# Fitting an antibody Fv to a helical face of a UPF0342 protein

A helical surface that mixes hydrophobic patches with glutamines and charged side chains poses an awkward problem: a binder has to cover the greasy parts without stranding the polar groups beside them. The target here, UPF0342 protein SAMN02745134_01319 from Clostridiaceae, presented such a surface.

Target sequence (possibly one domain of the protein): MDNVYDKAHELAKVLKSYPEVSEYREASEKIKNNADAQKIIEDFRKIQFEAYNEQMEKKQLSEDTKKKFENISNIISMNQDVAQFLTAEQKFSIIWQDIIKILTDSIGLDLNFGMK

Starting antibody Fv: VH: QITLKESGPTLVKPTQTLTLTCTVSGFSSINDLDHWIRQPPGKALEWLGVIQLNIMEKYNAAFMSRLTITKDNSKNQVVLTMNNMDPVDTATYYCARSFWLLSPLIYWGQGTLVTVSS VL: DIQMTQSPSSLSASVGDRVTITCKASQDINDQLAWYQQKPGKAPKLLIYDASSRETGVPDRFSGSGYGTDFTFTISSLQPEDIATYFCQQTNSYPYTFGQGTKLEIK

A model of the two together, with the target as the first chain:
Amino acid sequence: MDNVYDKAHELAKVLKSYPEVSEYREASEKIKNNADAQKIIEDFRKIQFEAYNEQMEKKQLSEDTKKKFENISNIISMNQDVAQFLTAEQKFSIIWQDIIKILTDSIGLDLNFGMK
Amino acid sequence: QITLKESGPTLVKPTQTLTLTCTVSGFSSINDLDHWIRQPPGKALEWLGVIQLNIMEKYNAAFMSRLTITKDNSKNQVVLTMNNMDPVDTATYYCARSFWLLSPLIYWGQGTLVTVSS
Amino acid sequence: DIQMTQSPSSLSASVGDRVTITCKASQDINDQLAWYQQKPGKAPKLLIYDASSRETGVPDRFSGSGYGTDFTFTISSLQPEDIATYFCQQTNSYPYTFGQGTKLEIK
């Protein structure tokens, strides 16, 4: 019977060199010491959260939130390092969620108690 | 892995309204942008429009008067409605996904050929 | 709208050859240019973005260069599986516009 921690280390070894992980790591390093890029990303996260809450509460976005989202999206499109970081993050999230789904489907546990 | 798949009629008569549905499977986020693009036989691809956040649309001005894109996140569906079809609208229609305004089209559907003829 | 003019419209080459395709924008688009591969009966696949950045999983033999209005796409050593039509696309402004495509065939 395989040790579960040995298998986790094997998975981690594969992921370490996986193209999407490498690209996310490289993109993260480019913005690590860039306060302007970090501020743009922080503002984007805040606006995403506002938009999510408005859709959940009101089923549509206010004009203020739409303008904020358009403005930050334009700023992101004009900042190559930020855009590359957020793209790499999204691609990694796709893989990560695929891995989590494989695990959760296989072990048959509901690890999201009350979240959905 | 994200997959996009177009579905709808393959034959439409002139003046009728075309409705195509793009079904998206896999991980999605609120900021994903979903596009419709078409390719007339033997011609260049034509961008039709994009939708973000289910209610923020941009359209190619050449098609704007007869084009509507809507999105239903609960069904993971993006719907193209195009009124007053003409034989020149015969094309393969694709849906595609990007992650920011003015960014590359990273994921594409297989495409569906729509023929407009009497 | 920004016009994208691609050349040549078709190209025949042998396995191992260096292949070059060019794309010209009607106005300055900085580095906001993408290249796609479309195999017969299949959807386009993104190869290059921002003129020279290779998309995830794309082989090293594919490359792009250019800035402003003149762009080049290169396959350094043509492989049999590279038979496809190749398109450029500007991402500088909406509406997105595409080159008419270059059909690549093996001799």
């Amino acid at each position: 019977m395989d040790n579960v921690y040995d298998k986790a280390h094997e998975l981690a070894k594969v992921l370490k060199s996986y193209p999407e992980v490498s690209e996310y790591r490289e993109a993260s390093e480019k913005i690590k010491n860039n306060a302007d890029a970090q501020k743009i990303i922080e503002d984007f996260r805040k606006i995403q959260f506002e938009a999510y809450n408005e859709q959940m509460e009101k089923k549509q976005l206010s004009e203020d939130t739409k303008k904020k989202f358009e403005n930050i999206s334009n700023i992101i499109s004009m900042n190559q390092d930020v855009a590359q970081f957020l793209t790499a993050e999204q691609k990694f999230s796709i893989i990560w969620q695929d891995i989590i789904k494989i695990l959760t489907d296989s072990i048959g546990l509901d690890l999201n108690f009350g979240m959905k | 892995q994200i997959t996009l798949k177009e579905s709808g009629p393959t034959l439409v008569k002139p003046t009728q309204t075309l409705t195509l549905t793009c079904t998206v499977s896999g991980f999605s986020s609120i900021n994903d942008l979903d596009h419709w693009i078409r390719q007339p036989p033997g011609k260049a691809l034509e961008w039709l429009g994009v939708i973000q956040l289910n209610i923020m649309e941009k359209y190619n001005a050449a098609f704007m008067s007869r084009l509507t894109i809507t999105k239903d996140n609960s069904k993971n569906q993006v719907v193209l409605t195009m009124n007053n079809m003409d034989p020149v609208d015969t094309a393969t229609y694709y849906c595609a996904r990007s992650f920011w305004l003015l960014s590359p089209l990273i994921y594409w559907g297989q495409g569906t050929l729509v023929t407009v003829s009497s | 709208d920004i016009q994208m003019t691609q050349s040549p419209s078709s190209l025949s080459a042998s396995v191992g050859d260096r292949v070059t395709i060019t794309c010209k924008a009607s106005q300055d688009i900085n580095d906001q240019l993408a290249w796609y591969q479309q195999k017969p009966g299949k959807a386009p696949k993104l190869l290059i973005y921002d003129a020279s950045s290779r998309e995830t999983g794309v082989p090293d033999r594919f490359s792009g260069s250019g800035y402003g209005t003149d762009f080049t796409f290169t396959i350094s050593s043509l492989q049999p599986e590279d038979i496809a039509t190749y398109f450029c696309q500007q991402t500088n402004s909406y509406p997105y516009t595409f080159g008419q495509g270059t059909k690549l065939e093996i001799k």

All structures and binding effects below were predicted by computation, and none was measured in a laboratory. HC and LC mark the binder's heavy and light chains, and numbering runs sequentially along each chain rather than following an antibody scheme.

## Round 1: HC W100P

Proline replaced HC W100, a CDR-H3 residue that lay against target F44, I76, A83, L86 and T87 and hydrogen-bonded to T87. The variant was a much poorer predicted binder than the starting design and was dropped.

No reliable pose emerged. Proline cannot donate a hydrogen bond and restricts the backbone, so it may have both removed the link to target T87 and distorted the loop.

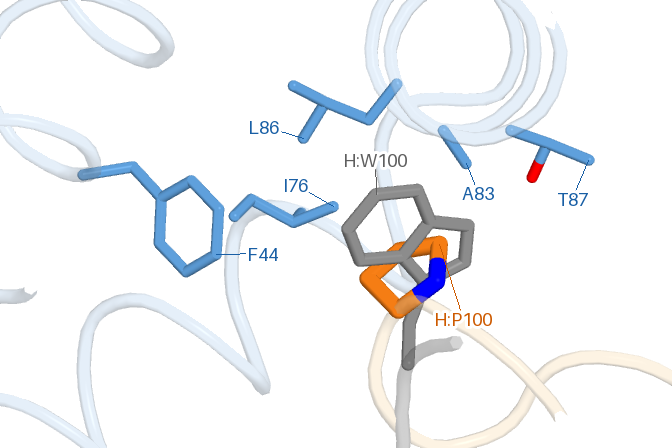
HC W100P, with the old side chain in gray, the new one in orange, and target F44, I76, A83, L86 and T87 in blue. Only one of the repeated predictions is pictured each time, with dashes for its possible hydrogen bonds; only those that persist from model to model count as bonds in the text.

## Round 2: HC N31L

In CDR-H1, HC N31 touched target F44 and F69 and hydrogen-bonded to target Q48. With leucine there, the modelled interaction got weaker, so asparagine stayed.

The complex was too uncertain to read contacts from. Leucine might seem a good neighbour for aromatic rings, but it offers a glutamine no polar partner, which probably mattered more.

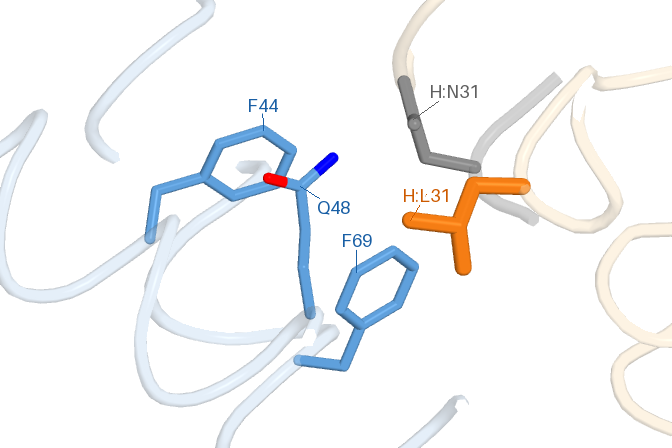
HC N31L beside target F44, Q48 and F69.

## Round 3: LC E55F

LC E55 in CDR-L2, which formed a salt bridge with target K91, was mutated to phenylalanine. This design was predicted to bind far more weakly than the start and was set aside.

Its placement on the target was unclear. The likely cost was trading the lysine's charge partner for a bulky, uncharged ring.

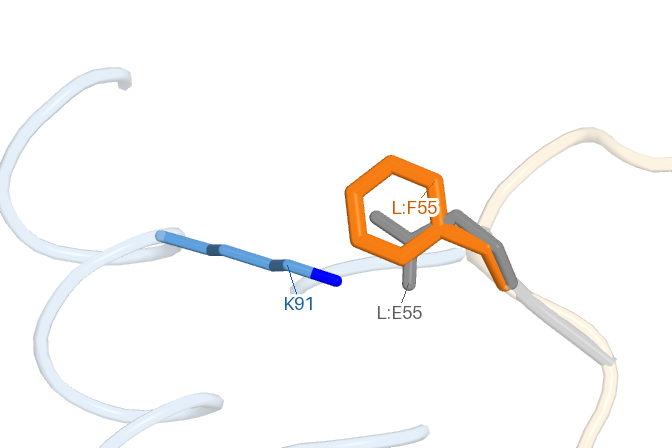
LC E55F near target K91, with the variant laid onto the earlier design's pose.

## Round 4: HC F99R

Arginine took the place of HC F99, whose ring extended from CDR-H3 onto target T87 and Q90. The modelled interaction became much weaker, leaving the start as the best design so far.

Without a dependable pose, the reason could only be inferred: a flexible, charged side chain may have been a poor substitute for a flat ring against the helix.

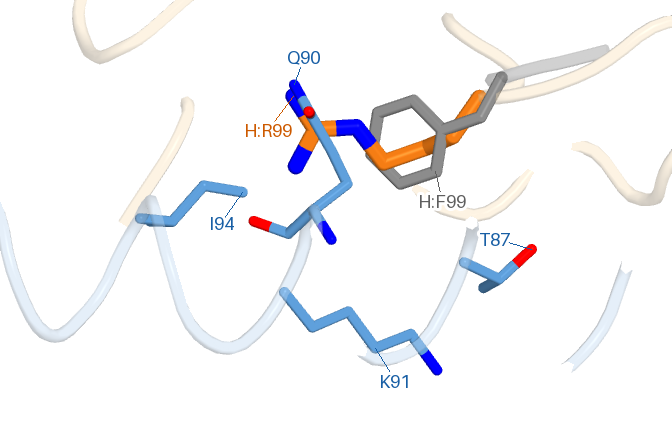
HC F99R overlaid on the earlier pose, with target T87, Q90, K91 and I94.

## Round 5: LC D31N

LC D31 in CDR-L1 only grazed target Q80. Changing it to asparagine gave a better predicted binder, which became the best design so far.

The new amide hydrogen-bonded to target Q80, plausibly because asparagine can donate as well as accept. Elsewhere, HC I30 gained contact with target F69, and LC E55 came near the like-charged target E23. HC D32 lost its hydrogen bond to target Q90, while HC Q52 and HC I55 left target F69 and K66, respectively. The new bond may therefore be only part of the explanation.

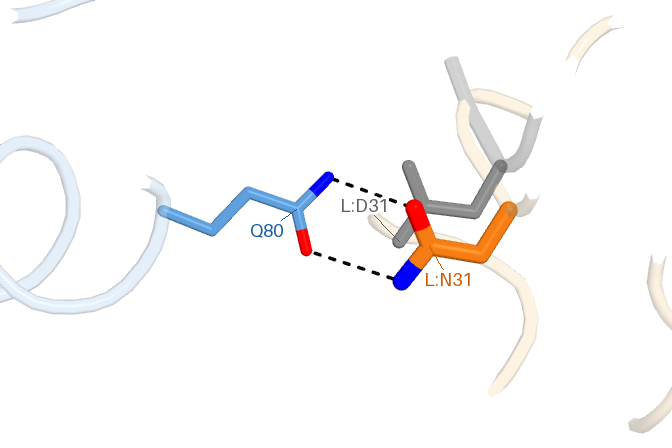
LC D31N next to target Q80.

## Round 6: HC F99E

In the design carrying LC D31N, HC F99 rested on target Q90 and was mutated to glutamate. The result was a far poorer predicted binder and was not kept.

No trustworthy pose was obtained. Since either charge had now fared badly, losing the ring seemed a likelier cause than the sign of the charge.

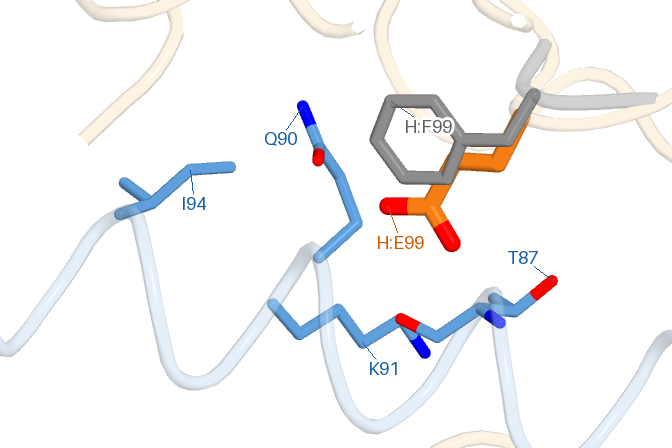
HC F99E placed on the earlier pose, alongside target T87, Q90, K91 and I94.

## Round 7: HC F99T

Threonine, small and neutral, was tried in place of the same HC F99 ring against target Q90. The variant was predicted to bind much more weakly, and phenylalanine was retained.

Its binding geometry was unresolved. Charge could not explain this loss, which suggested that the position needed a broad hydrophobic surface.

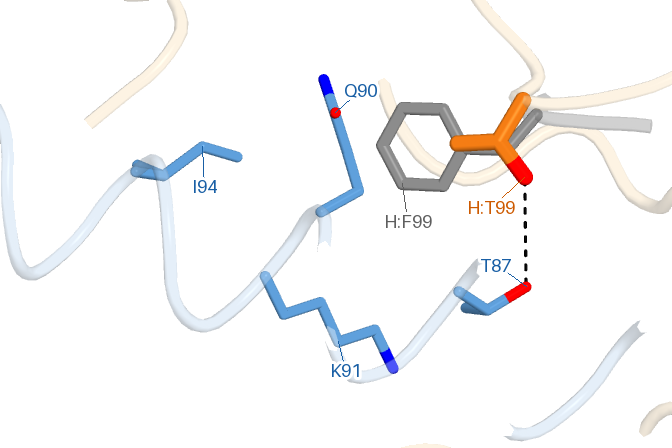
HC F99T with target T87, Q90, K91 and I94.

## Round 8: HC I106L

HC I106, near the end of CDR-H3, leaned against target K91 and was swapped for its isomer, leucine. Predicted binding was about the same, so the mutation was not carried forward.

Leucine made only glancing contact with target T87. Direct packing against the lysine was apparently dispensable when similar bulk remained.

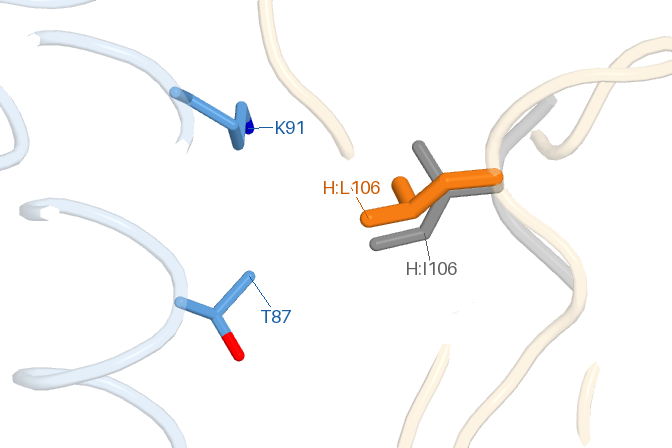
HC I106L near target T87 and K91.

## Round 9: HC L53D

HC L53 in CDR-H2, which had no consistent target contact in the best design so far, became aspartate. The modelled interaction got stronger, and the mutation was kept alongside LC D31N.

HC D53 hydrogen-bonded to target Q55. The gain probably came from replacing an underused hydrophobic group with one suited to water and to a neighbouring amide.

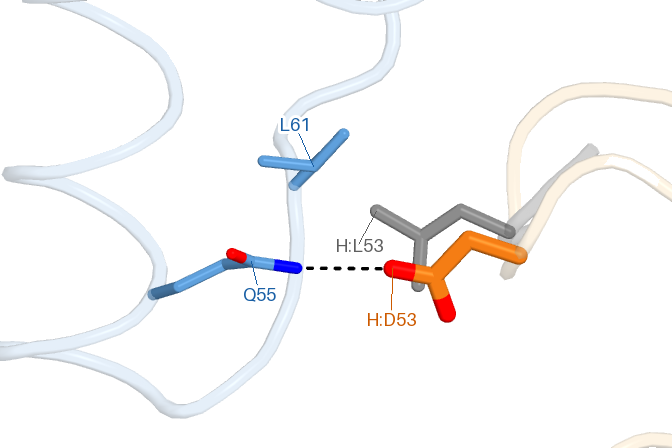
HC L53D beside target Q55 and L61.

## Round 10: HC I30N

Asparagine replaced HC I30, a CDR-H1 residue nestled against target L61 and F69. This variant was predicted to bind far more weakly than the best design so far and was discarded.

HC N30 still touched target F69 but no longer L61, and the bond from HC D53 to target Q55 disappeared. A polar amide was probably a poor cover for this hydrophobic patch, despite its similar size.

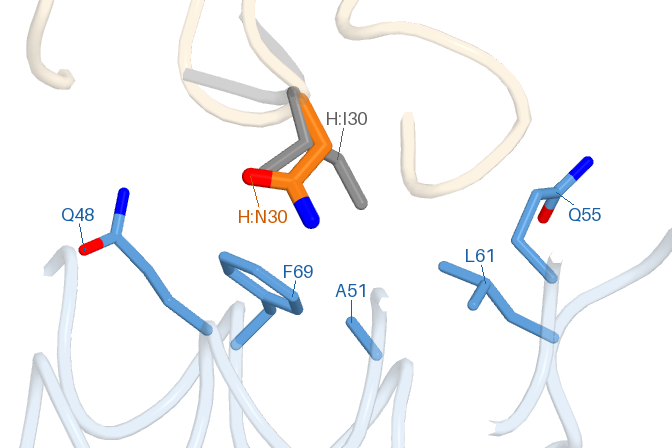
HC I30N among target Q48, A51, Q55, L61 and F69.

## Round 11: HC I106G

Mutating HC I106 to glycine removed the side chain that lay against target K91. The modelled interaction weakened, so isoleucine stayed.

Glycine made no lasting target contact, and neighbouring HC Y107 came away from target I94. Given that leucine had been tolerated, bulk here may have served mainly to support the loop and position its neighbour.

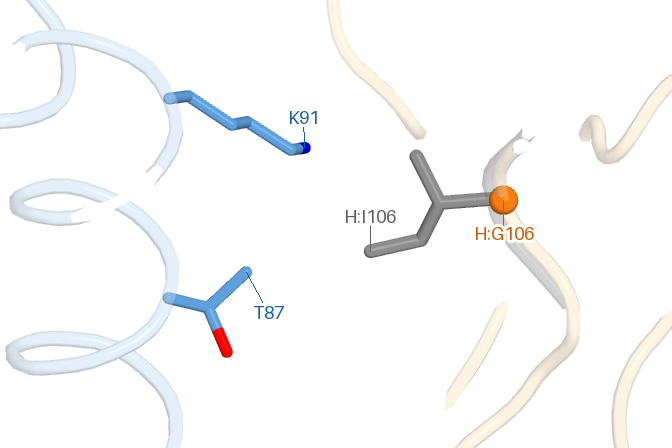
HC I106G with target T87 and K91.

## Round 12: LC T56S

LC T56 in CDR-L2 touched target P19, E20 and E23 and hydrogen-bonded to target E23 and K91. Serine left predicted binding essentially unchanged and was not adopted.

It preserved all those contacts, suggesting that the hydroxyl mattered more than the methyl. LC Y49 and LC D50 picked up contacts with target Q84, while HC D53 lost its bond to target Q55 and HC I106 left target K91.

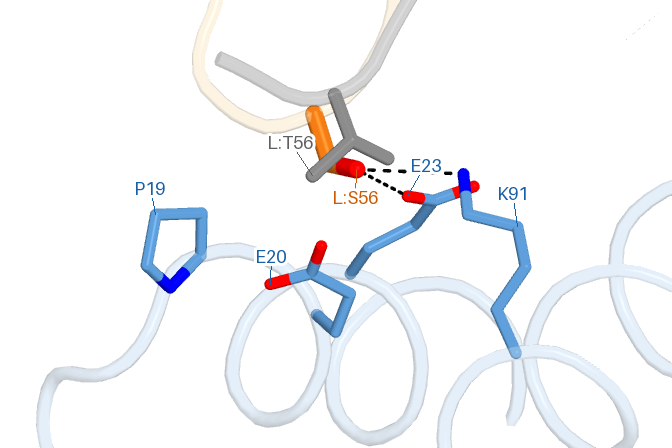
LC T56S beside target P19, E20, E23 and K91.

## Round 13: HC I30G

HC I30, still covering target L61 and F69, was cut back to glycine. That made a much poorer predicted binder, and the best design so far stood.

No pose could be assigned reliably. Together with the asparagine result, this pointed to a need for hydrophobic bulk, although added loop flexibility may also have contributed.

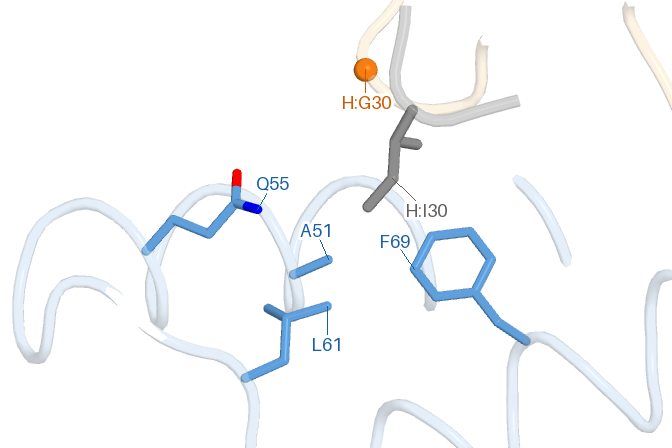
HC I30G near target A51, Q55, L61 and F69.

## Round 14: HC N54D

HC N54 in CDR-H2 made a backbone hydrogen bond to target K66 and was changed to aspartate. The variant was predicted to bind more tightly, so this mutation joined LC D31N and HC L53D.

The backbone bond persisted, no new contact appeared, and HC D53 lost its bond to target Q55. The contacts thus did not explain the gain, though longer-range attraction to the lysine was plausible.

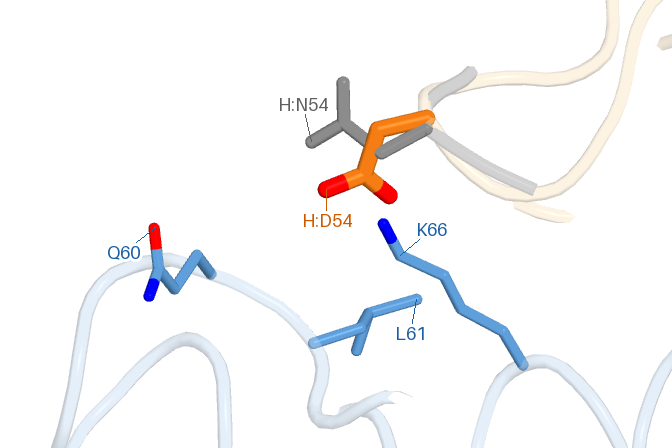
HC N54D with target Q60, L61 and K66.

## Round 15: HC Y107F

Phenylalanine replaced HC Y107, the CDR-H3 residue lying on target I94. The modelled interaction got weaker, and tyrosine was retained.

The ring still met target I94, while HC I106 lost contact with target K91. That loss had been tolerated in other variants, so the contacts left the preference for the hydroxyl unexplained.

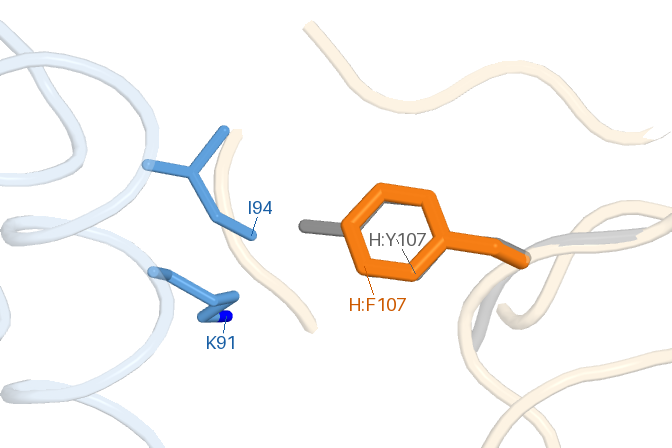
HC Y107F next to target K91 and I94.

## Round 16: HC W100N

HC W100 now contacted target F44, I76, A83 and L86, with hydrogen bonds to target T87 and the A83 backbone. Mutating it to asparagine produced a better predicted binder, which was kept.

HC N100 preserved those hydrogen bonds and still touched target A83, but gave up the other packing. HC D54 gained packing and a salt bridge with target K66. HC N31 gained a hydrogen bond to target Q90 while leaving F44, and HC I106 left target K91. Read alongside the proline result, this suggested that hydrogen bonding mattered more than bulk here, and that a smaller residue let the loops settle differently.

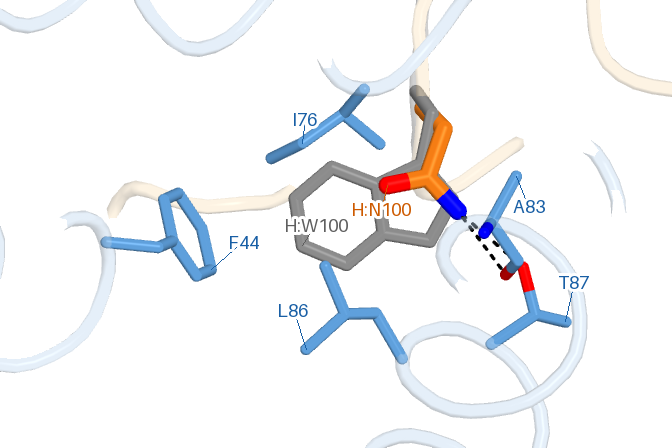
HC W100N among target F44, I76, A83, L86 and T87.

## The final design and what this target wants

The best design overall combined LC D31N with HC L53D, N54D and W100N. It was predicted to bind far more tightly than the start. Its interface was modelled with confidence and again included the hydrogen bond from HC D53 to target Q55.

Final sequences: VH: QITLKESGPTLVKPTQTLTLTCTVSGFSSINDLDHWIRQPPGKALEWLGVIQDDIMEKYNAAFMSRLTITKDNSKNQVVLTMNNMDPVDTATYYCARSFNLLSPLIYWGQGTLVTVSS VL: DIQMTQSPSSLSASVGDRVTITCKASQDINNQLAWYQQKPGKAPKLLIYDASSRETGVPDRFSGSGYGTDFTFTISSLQPEDIATYFCQQTNSYPYTFGQGTKLEIK

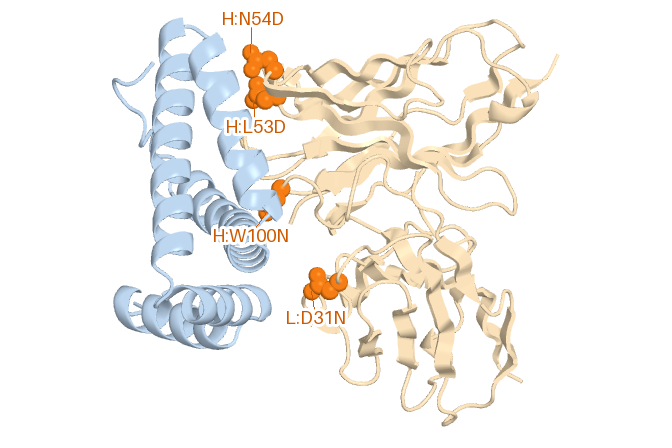
The whole final complex, with the target in pale blue, the binder in pale orange and the side chains that differ from the start as orange spheres.

The predictions favored hydrophobic side chains at particular spots: isoleucine at HC 30 over target L61 and F69, phenylalanine at HC 99 against target Q90, and tyrosine at HC 107 on target I94. Either isoleucine or leucine served at HC 106. HC I2 and HC F27 also covered target I94, but their importance was not tested.

Around those spots, the predictions favored compact polar partners. These were asparagine at HC 100 for target T87 and the A83 backbone, at HC 31 for target Q48 and Q90, and at LC 31 for target Q80. Acidic residues suited HC 53 by target Q55, HC 54 by target K66 and LC 55 by target K91, while either threonine or serine suited LC 56.

On this computed evidence, the changes to avoid were proline at HC 100, loss of the HC 99 ring or the HC 107 hydroxyl, a polar residue at HC 30, and glycine at HC 30 or HC 106. Hydrophobic replacements for the polar contacts at HC 31 and LC 55 were also disfavored. Even beside the target's aromatic rings, a well-placed amide could be the better predicted choice.